The target, a DUF1330 domain-containing protein from Alphaproteobacteria: MAAYIIAQIDVTDLEGYKKYASQTVAIAESFGGKCLVKAGASEQIEGAGPDRHVVIEMPDVATAKAFYNSDVYRAILPIALKNSNRDLVIVEGV

The starting antibody Fv: VH: QVQLVQSGAEVKKPGSSVKVSCKASGGNFDDYTVHWVRQAPGQGLEWIGRIYPLIGKTNYNQKFKGRATITADKSTSTAYMELSSLRSEDTAVYYCARRGFIDDGLEEYWGQGTLVTVSS VL: QIQLTQSPSSLSASVGDRVTITCSASSSVILMYWYQQKPGKAPKAWIYYADKLASGVPSRFSGSGSGTDYTLTISSLQPEDFATYYCQQIDPYTATFGGGTKVEIK

This is the structural model for those sequences.
Amino acid sequence: MAAYIIAQIDVTDLEGYKKYASQTVAIAESFGGKCLVKAGASEQIEGAGPDRHVVIEMPDVATAKAFYNSDVYRAILPIALKNSNRDLVIVEGV
Amino acid sequence: QVQLVQSGAEVKKPGSSVKVSCKASGGNFDDYTVHWVRQAPGQGLEWIGRIYPLIGKTNYNQKFKGRATITADKSTSTAYMELSSLRSEDTAVYYCARRGFIDDGLEEYWGQGTLVTVSS
Amino acid sequence: QIQLTQSPSSLSASVGDRVTITCSASSSVILMYWYQQKPGKAPKAWIYYADKLASGVPSRFSGSGSGTDYTLTISSLQPEDFATYYCQQIDPYTATFGGGTKVEIK
Repeated sequence: MAAYIIAQIDVTDLEGYKKYASQTVAIAESFGGKCLVKAGASEQIEGAGPDRHVVIEMPDVATAKAFYNSDVYRAILPIALKNSNRDLVIVEGV
Repeated sequence: QVQLVQSGAEVKKPGSSVKVSCKASGGNFDDYTVHWVRQAPGQGLEWIGRIYPLIGKTNYNQKFKGRATITADKSTSTAYMELSSLRSEDTAVYYCARRGFIDDGLEEYWGQGTLVTVSS
Repeated sequence: QIQLTQSPSSLSASVGDRVTITCSASSSVILMYWYQQKPGKAPKAWIYYADKLASGVPSRFSGSGSGTDYTLTISSLQPEDFATYYCQQIDPYTATFGGGTKVEIK
């Protein structure tokens, strides 16, 4: 079953965050992932939340976890954490 | 604490194969990467490849594609590296290393090394 | 495949010297790791994420750089710092070591 990495991101330093964001798609693709949404235009319909969204489709939950914990992704993760406030979740698809 | 114990030294003839094991003990490691690295006498470190044991995904140094095979057995917490068609220049100490993270802290452990001697 | 060039390949220095080791990549890399290795021993992770010290590494060590150019600096060399230092890059398909820099007593 496919899995989805879903992130809601409040970027606090865009110049810094780009150093992370420019590398994520290549890493995700190396795990068989596909980026479906990356900072696309959004409209807040209900509630409040950050305006940047990322959705990455992964082959399964195990692969999504391996990606997040990989040495290649963990090499850039501190850049994201330093330059944003974000909520990131792995969700199993139908 | 994670400890990595590698199989013992081996003496091999050219053209044969060697399979080095790397058994992990201890630790509540959520996920990690296992790297294989070798070092010929008096030479630098050379990356052979890696495996992500959770999913069995591997990557190899192009130099070793076709000769190196890296595997992992979750039930025994053991990674393996097999090198075929051995030559005298494959004489080296072979290391395994497990890289993982707790929060943003690096958790990296190295095996003791396995000397493989290829003699004509 | 990315190639790493360390400079110098060896150096001689005295206790108390400031030592700088460079690592240049053939193309932009994610982040750089640094390892210390003493003869007969496995390498030890020394600096990760280009500038963060591994556990137990003295504060006289520092790392810096981004893109293609990275440095490891020892502000005041100590007797226990005589070793070989390697840089390593990690990318989605490979992990490449530099050729090493041997730091010797003068």

The site is a mostly helical surface. Target Asp71 sits among polar antibody side chains, including HC Arg99, while target Phe31 and Ala62 form a hydrophobic patch under CDR-H2. The light chain covers target Ile27, Ser30 and Ala75. HC and LC mark the heavy and light chains, each numbered sequentially rather than by an antibody scheme. All structures here are computed, and each outcome is an assessment of the modelled interface, not a measurement.

LC p.Leu31Ser, in CDR-L1, outperforms the starting design in silico and becomes the baseline. Leucine rests against target Ala75, whereas serine only grazes it. Neighbouring LC Ile30 also trades target Gln23 and Ile76 for Ile27, so the small polar residue may let the loop settle more favourably.

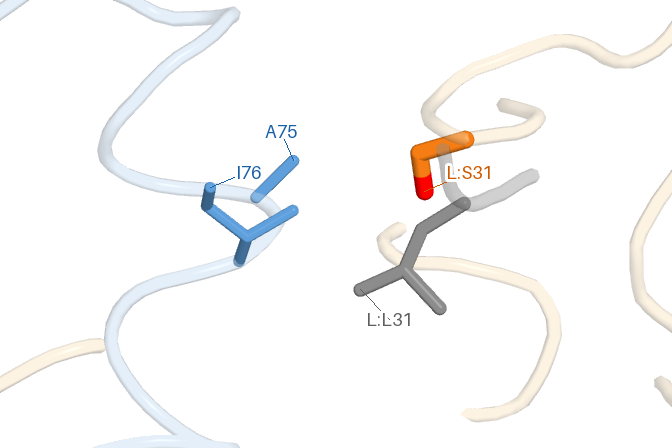
LC p.Leu31Ser near target Ala75 and Ile76, with the old side chain gray, the new one orange and target residues blue. Only one of the repeated predictions is pictured each time, with dashes for its possible hydrogen bonds; the text counts only contacts that most of the models share.

HC p.Tyr52Phe, in CDR-H2, is predicted to weaken binding sharply. Both rings lie against target Phe31 and Ser70, so the contacts do not explain the drop. The deleted hydroxyl hydrogen-bonds to target Asp71 in the starting model, hinting at a polar role, although the current baseline lacks that bond.

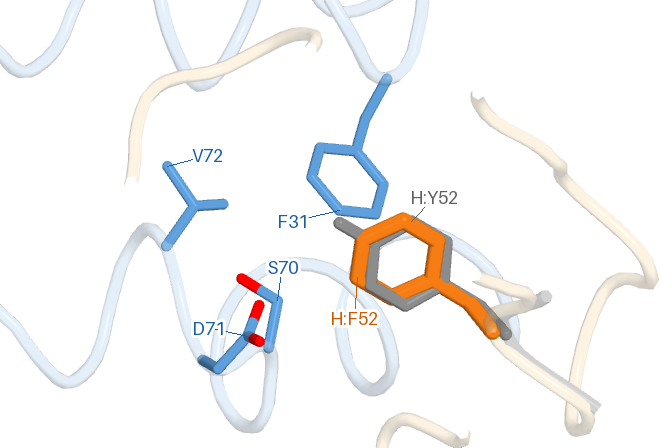
HC p.Tyr52Phe with target Phe31, Ser70, Asp71 and Val72.

HC p.Tyr52Asn underperforms in silico. Asparagine gives up the packing against target Phe31 and Ser70 and just brushes Ala66, while HC Lys57 loses its hydrogen bond to the target Ser30 backbone. Polarity alone seems unable to replace tyrosine.

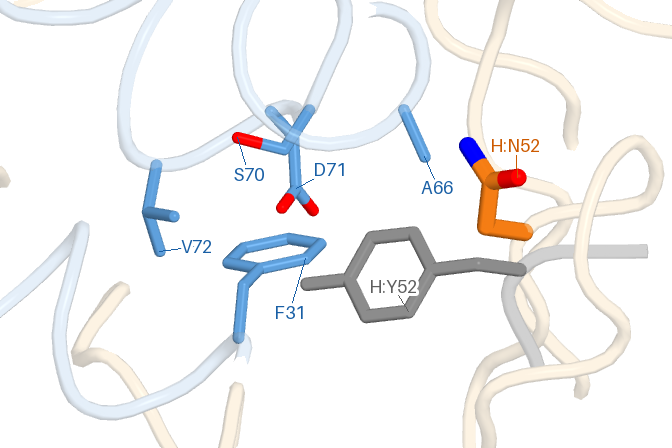
HC p.Tyr52Asn with target Phe31, Ala66 and Ser70.

HC p.Phe101Tyr, in CDR-H3, is predicted to be tolerated, with no clear gain. Either ring sits against target Asp71 and Arg74, suggesting room for the hydroxyl. HC Tyr52 regains its hydrogen bond to target Asp71, but the baseline keeps phenylalanine.

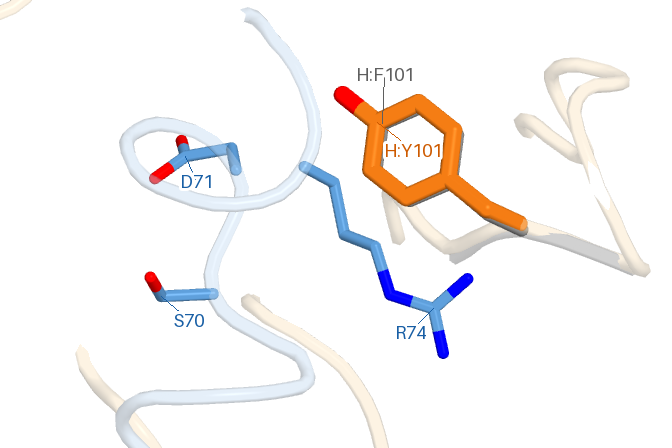
HC p.Phe101Tyr beside target Ser70, Asp71 and Arg74.

HC p.Thr33Tyr, in CDR-H1, is predicted to be damaging. Threonine hardly reaches target Ser70 and Asp71, whereas tyrosine presses against the aspartate and hydrogen-bonds to it. HC Arg99 loses its own packing there, so the new contact may come at an established partner's expense.

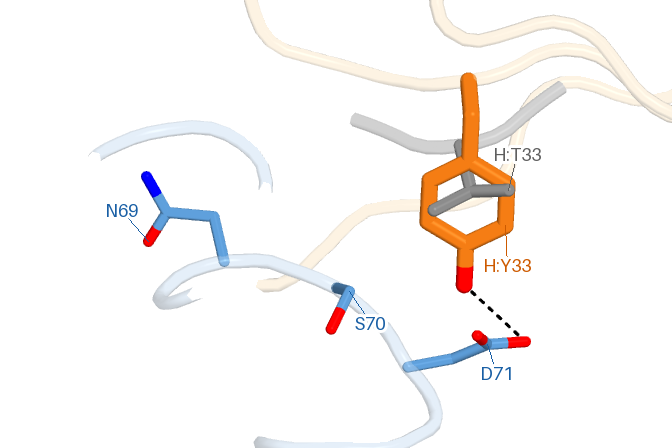
HC p.Thr33Tyr near target Asn69, Ser70 and Asp71.

HC p.Thr33Arg underperforms the baseline in silico. Arginine adds a salt bridge to target Asp71, a hydrogen bond to the Asn69 backbone and packing against Ser70 and Asp71. These gains do not explain the result, but both substitutions suggest that bulk is unwelcome beside an aspartate already supplied with partners.

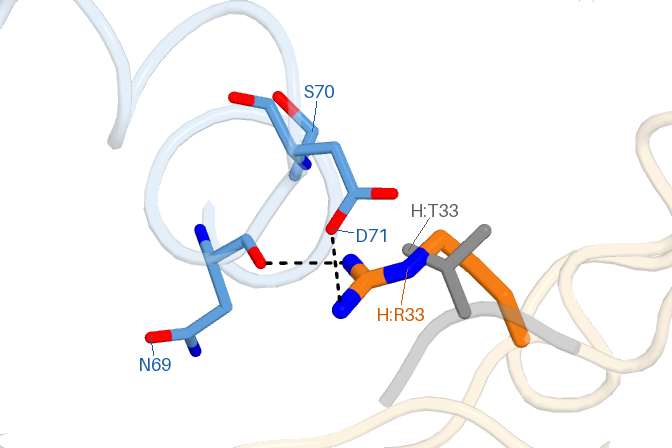
HC p.Thr33Arg near target Asn69, Ser70 and Asp71.

LC p.Tyr49Phe/p.Tyr93His is predicted to strengthen binding, and both mutations enter the baseline. In CDR-L2, phenylalanine gives up a hydrogen bond to the target Arg74 backbone but keeps the packing against Arg74 and Ala75 and adds Asp71. In CDR-L3, histidine meets target Ser30 more faintly than tyrosine does. A better-seated phenyl ring could be responsible, though neither mutation is tested alone.

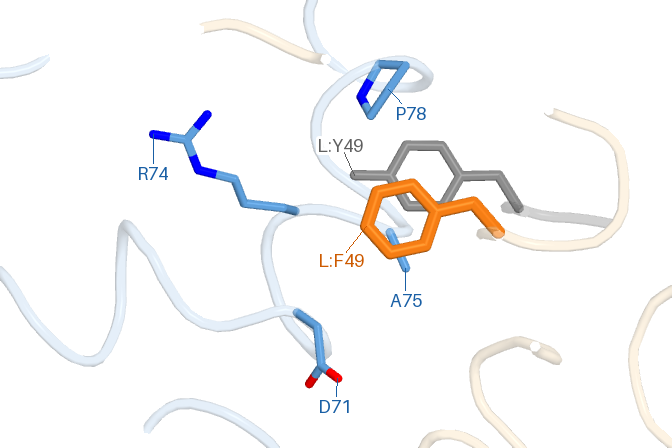
LC p.Tyr49Phe with target Asp71, Arg74, Ala75 and Pro78.

LC p.Ser31Val/p.Pro92Glu is predicted to weaken binding. Valine restores packing against target Ala75, while glutamate in CDR-L3 meets target Ser30 instead of Ile27. LC Ile30 and Ile90 both lose target Val72, and LC Phe49 loses target Asp71. Replacing a rigid proline with a flexible, charged residue may loosen this largely hydrophobic region, but valine could also contribute.

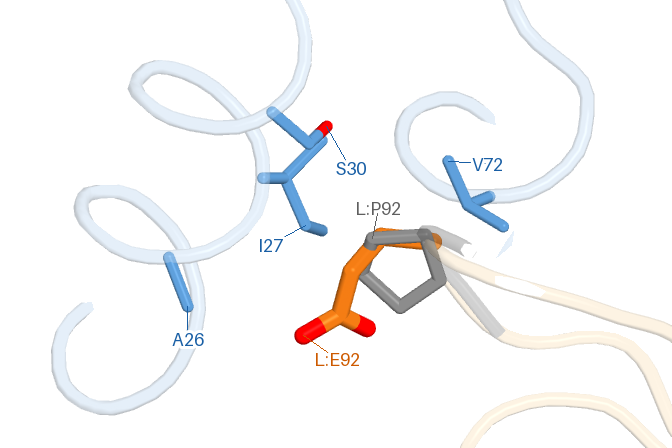
LC p.Pro92Glu with target Ala26, Ile27, Ser30 and Val72.

HC p.Lys57Leu/LC p.His93Tyr is predicted to be advantageous, and this variant becomes the baseline. Leucine in CDR-H2 forgoes lysine's hydrogen bond to the target Ser30 backbone but stays against Phe31, a natural partner for a nonpolar side chain. The restored tyrosine leans on target Ser30 again, while LC Ile30 gains target Gln23 and LC Pro92 gains target Ala26. The benefit cannot be assigned to either mutation alone.

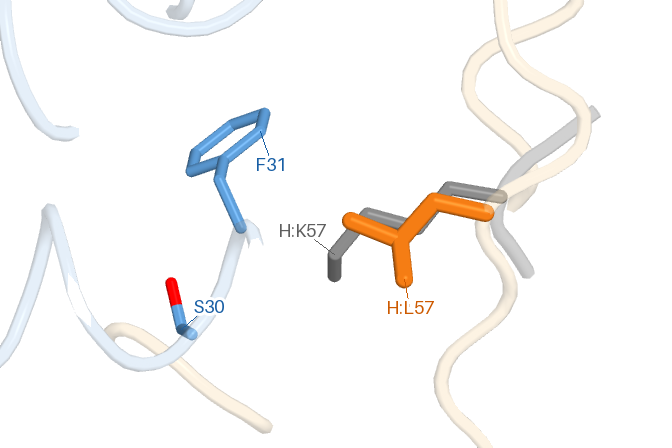
HC p.Lys57Leu beside target Ser30 and Phe31.

HC p.Tyr52Phe/p.Asp104Asn underperforms in silico. Phenylalanine keeps target Phe31 and adds Ser70, but neutral asparagine in CDR-H3 cannot maintain aspartate's salt bridge to target Arg74. The hydrogen bond from LC Tyr33 to target Asp71 also disappears. The lost charge may matter, although the phenylalanine mutation is already unfavourable by itself in an earlier baseline.

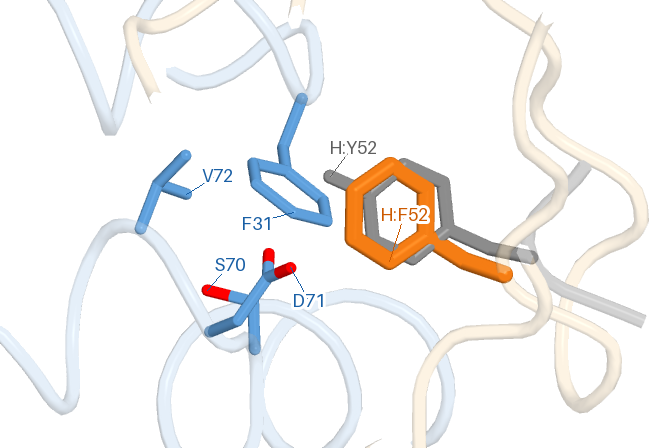
HC p.Tyr52Phe with target Phe31, Ser70, Asp71 and Val72.

HC p.Tyr52Ile/LC p.Phe49Tyr is predicted to be severely damaging. Isoleucine retains target Phe31 and adds Val72. Tyrosine recovers the bond to the target Arg74 backbone, but its packing moves from Asp71, Arg74 and Ala75 to Pro78. The antibody shifts on the target, with HC Leu54 and Ile55 both losing target Ala62, which suggests a poorer fit for CDR-H2.

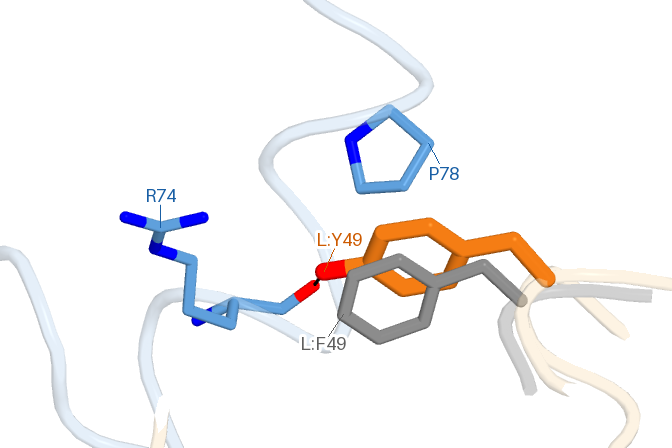
LC p.Phe49Tyr near target Arg74 and Pro78, with the old binder superimposed on the new pose.

LC p.Ser31Ala is predicted to weaken binding. Both side chains only skim target Ala75. Elsewhere, LC Ile30 loses target Gln23 and Val72, and target Asp71 exchanges a hydrogen bond from LC Tyr33 for one from HC His35. Small size alone therefore seems insufficient, and serine's hydroxyl may help position the loop.

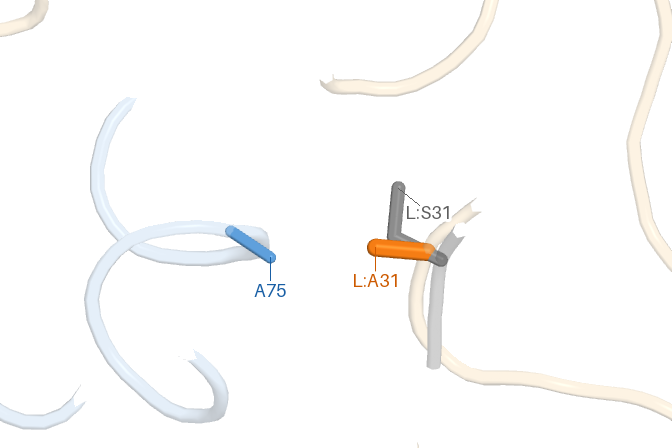
LC p.Ser31Ala beside target Ala75.

LC p.Val29His/p.Phe49Ile underperforms the baseline in silico. Histidine in CDR-L1 has as little contact with target Gln23 as valine does. Isoleucine keeps target Ala75 but loses Asp71 and Arg74. A branched side chain probably covers this stretch less well than a flat ring, though the two mutations are not separated.

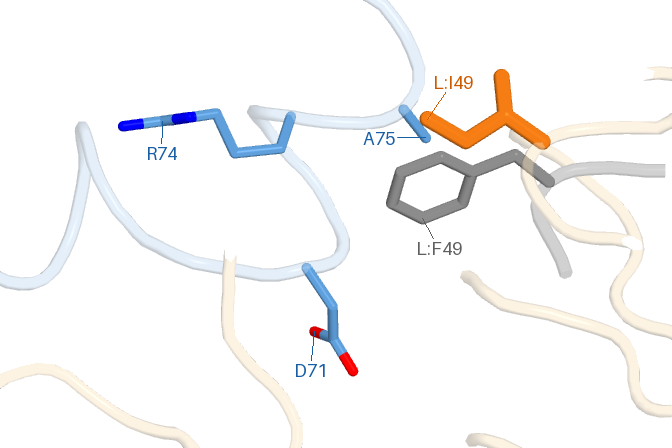
LC p.Phe49Ile with target Asp71, Arg74 and Ala75.

HC p.Tyr52Met/p.Ile55Tyr is predicted to weaken binding greatly. Methionine meets target Ala66 instead of Phe31. Where isoleucine nestles among target Phe31, Ala62, Thr63 and Ala66, the larger tyrosine retains only Ala62. Both positions thus leave Phe31, plausibly undoing much of the hydrophobic fit.

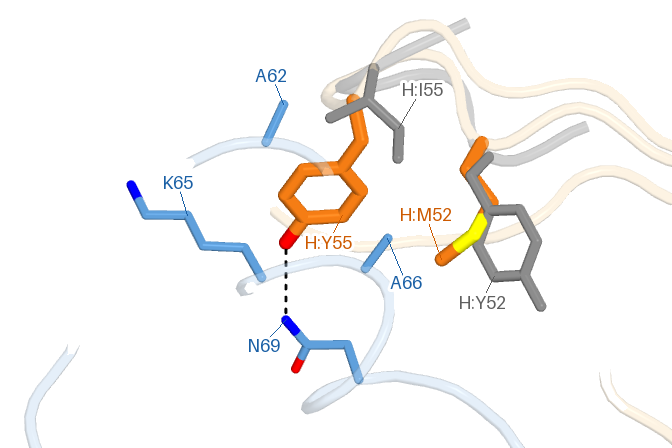
HC p.Tyr52Met/p.Ile55Tyr near target Ala62, Lys65, Ala66 and Asn69, with the old binder superimposed on the new pose.

LC p.Phe49Tyr/p.Tyr93Phe is predicted to be damaging. Both rings keep their packing partners, and the new tyrosine adds a hydrogen bond to the target Asp71 backbone. The cost may be indirect: LC Tyr33 loses its bond to that aspartate, LC Ile30 loses target Gln23, and LC Pro92 loses target Ala26.

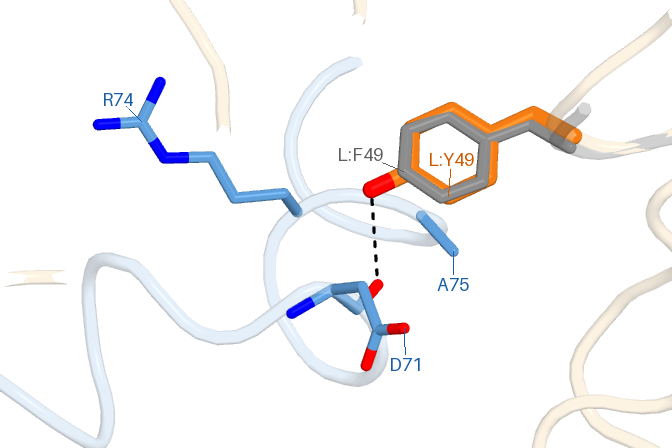
LC p.Phe49Tyr with target Asp71, Arg74 and Ala75.

The best design carries HC p.Lys57Leu and LC p.Leu31Ser/p.Tyr49Phe. It far outperforms the start in silico, and its interface is predicted with confidence.

Its sequence: VH: QVQLVQSGAEVKKPGSSVKVSCKASGGNFDDYTVHWVRQAPGQGLEWIGRIYPLIGLTNYNQKFKGRATITADKSTSTAYMELSSLRSEDTAVYYCARRGFIDDGLEEYWGQGTLVTVSS VL: QIQLTQSPSSLSASVGDRVTITCSASSSVISMYWYQQKPGKAPKAWIYFADKLASGVPSRFSGSGSGTDYTLTISSLQPEDFATYYCQQIDPYTATFGGGTKVEIK

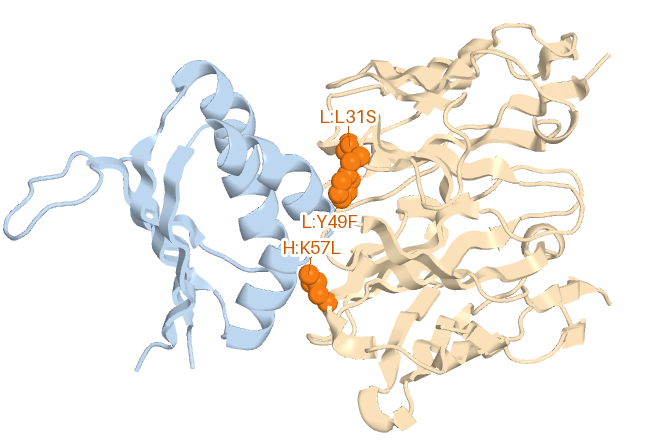
The final complex, with the target pale blue, the binder pale orange and side chains that differ from the start as orange spheres.

The predictions favour a binder that combines hydrophobic coverage with well-placed charges. HC Tyr52, Leu54, Ile55 and Leu57 cover the patch around target Phe31 and Ala62, and every variant replacing that tyrosine fares worse. HC Arg99 and LC Tyr33 supply polar partners for target Asp71, HC Asp104 pairs with target Arg74, and aromatic rings at HC 101 and LC 49 lie against both target residues.

On the light chain, the favoured combination has a small polar serine at 31, phenylalanine at 49 and tyrosine at 93, with nonpolar LC Ile30, Ile90 and Pro92 covering target Ile27 and Val72. The models argue against bulky residues at HC 33, against pulling CDR-H2 off its patch, and against counting a new hydrogen bond as progress without checking what its neighbours lose.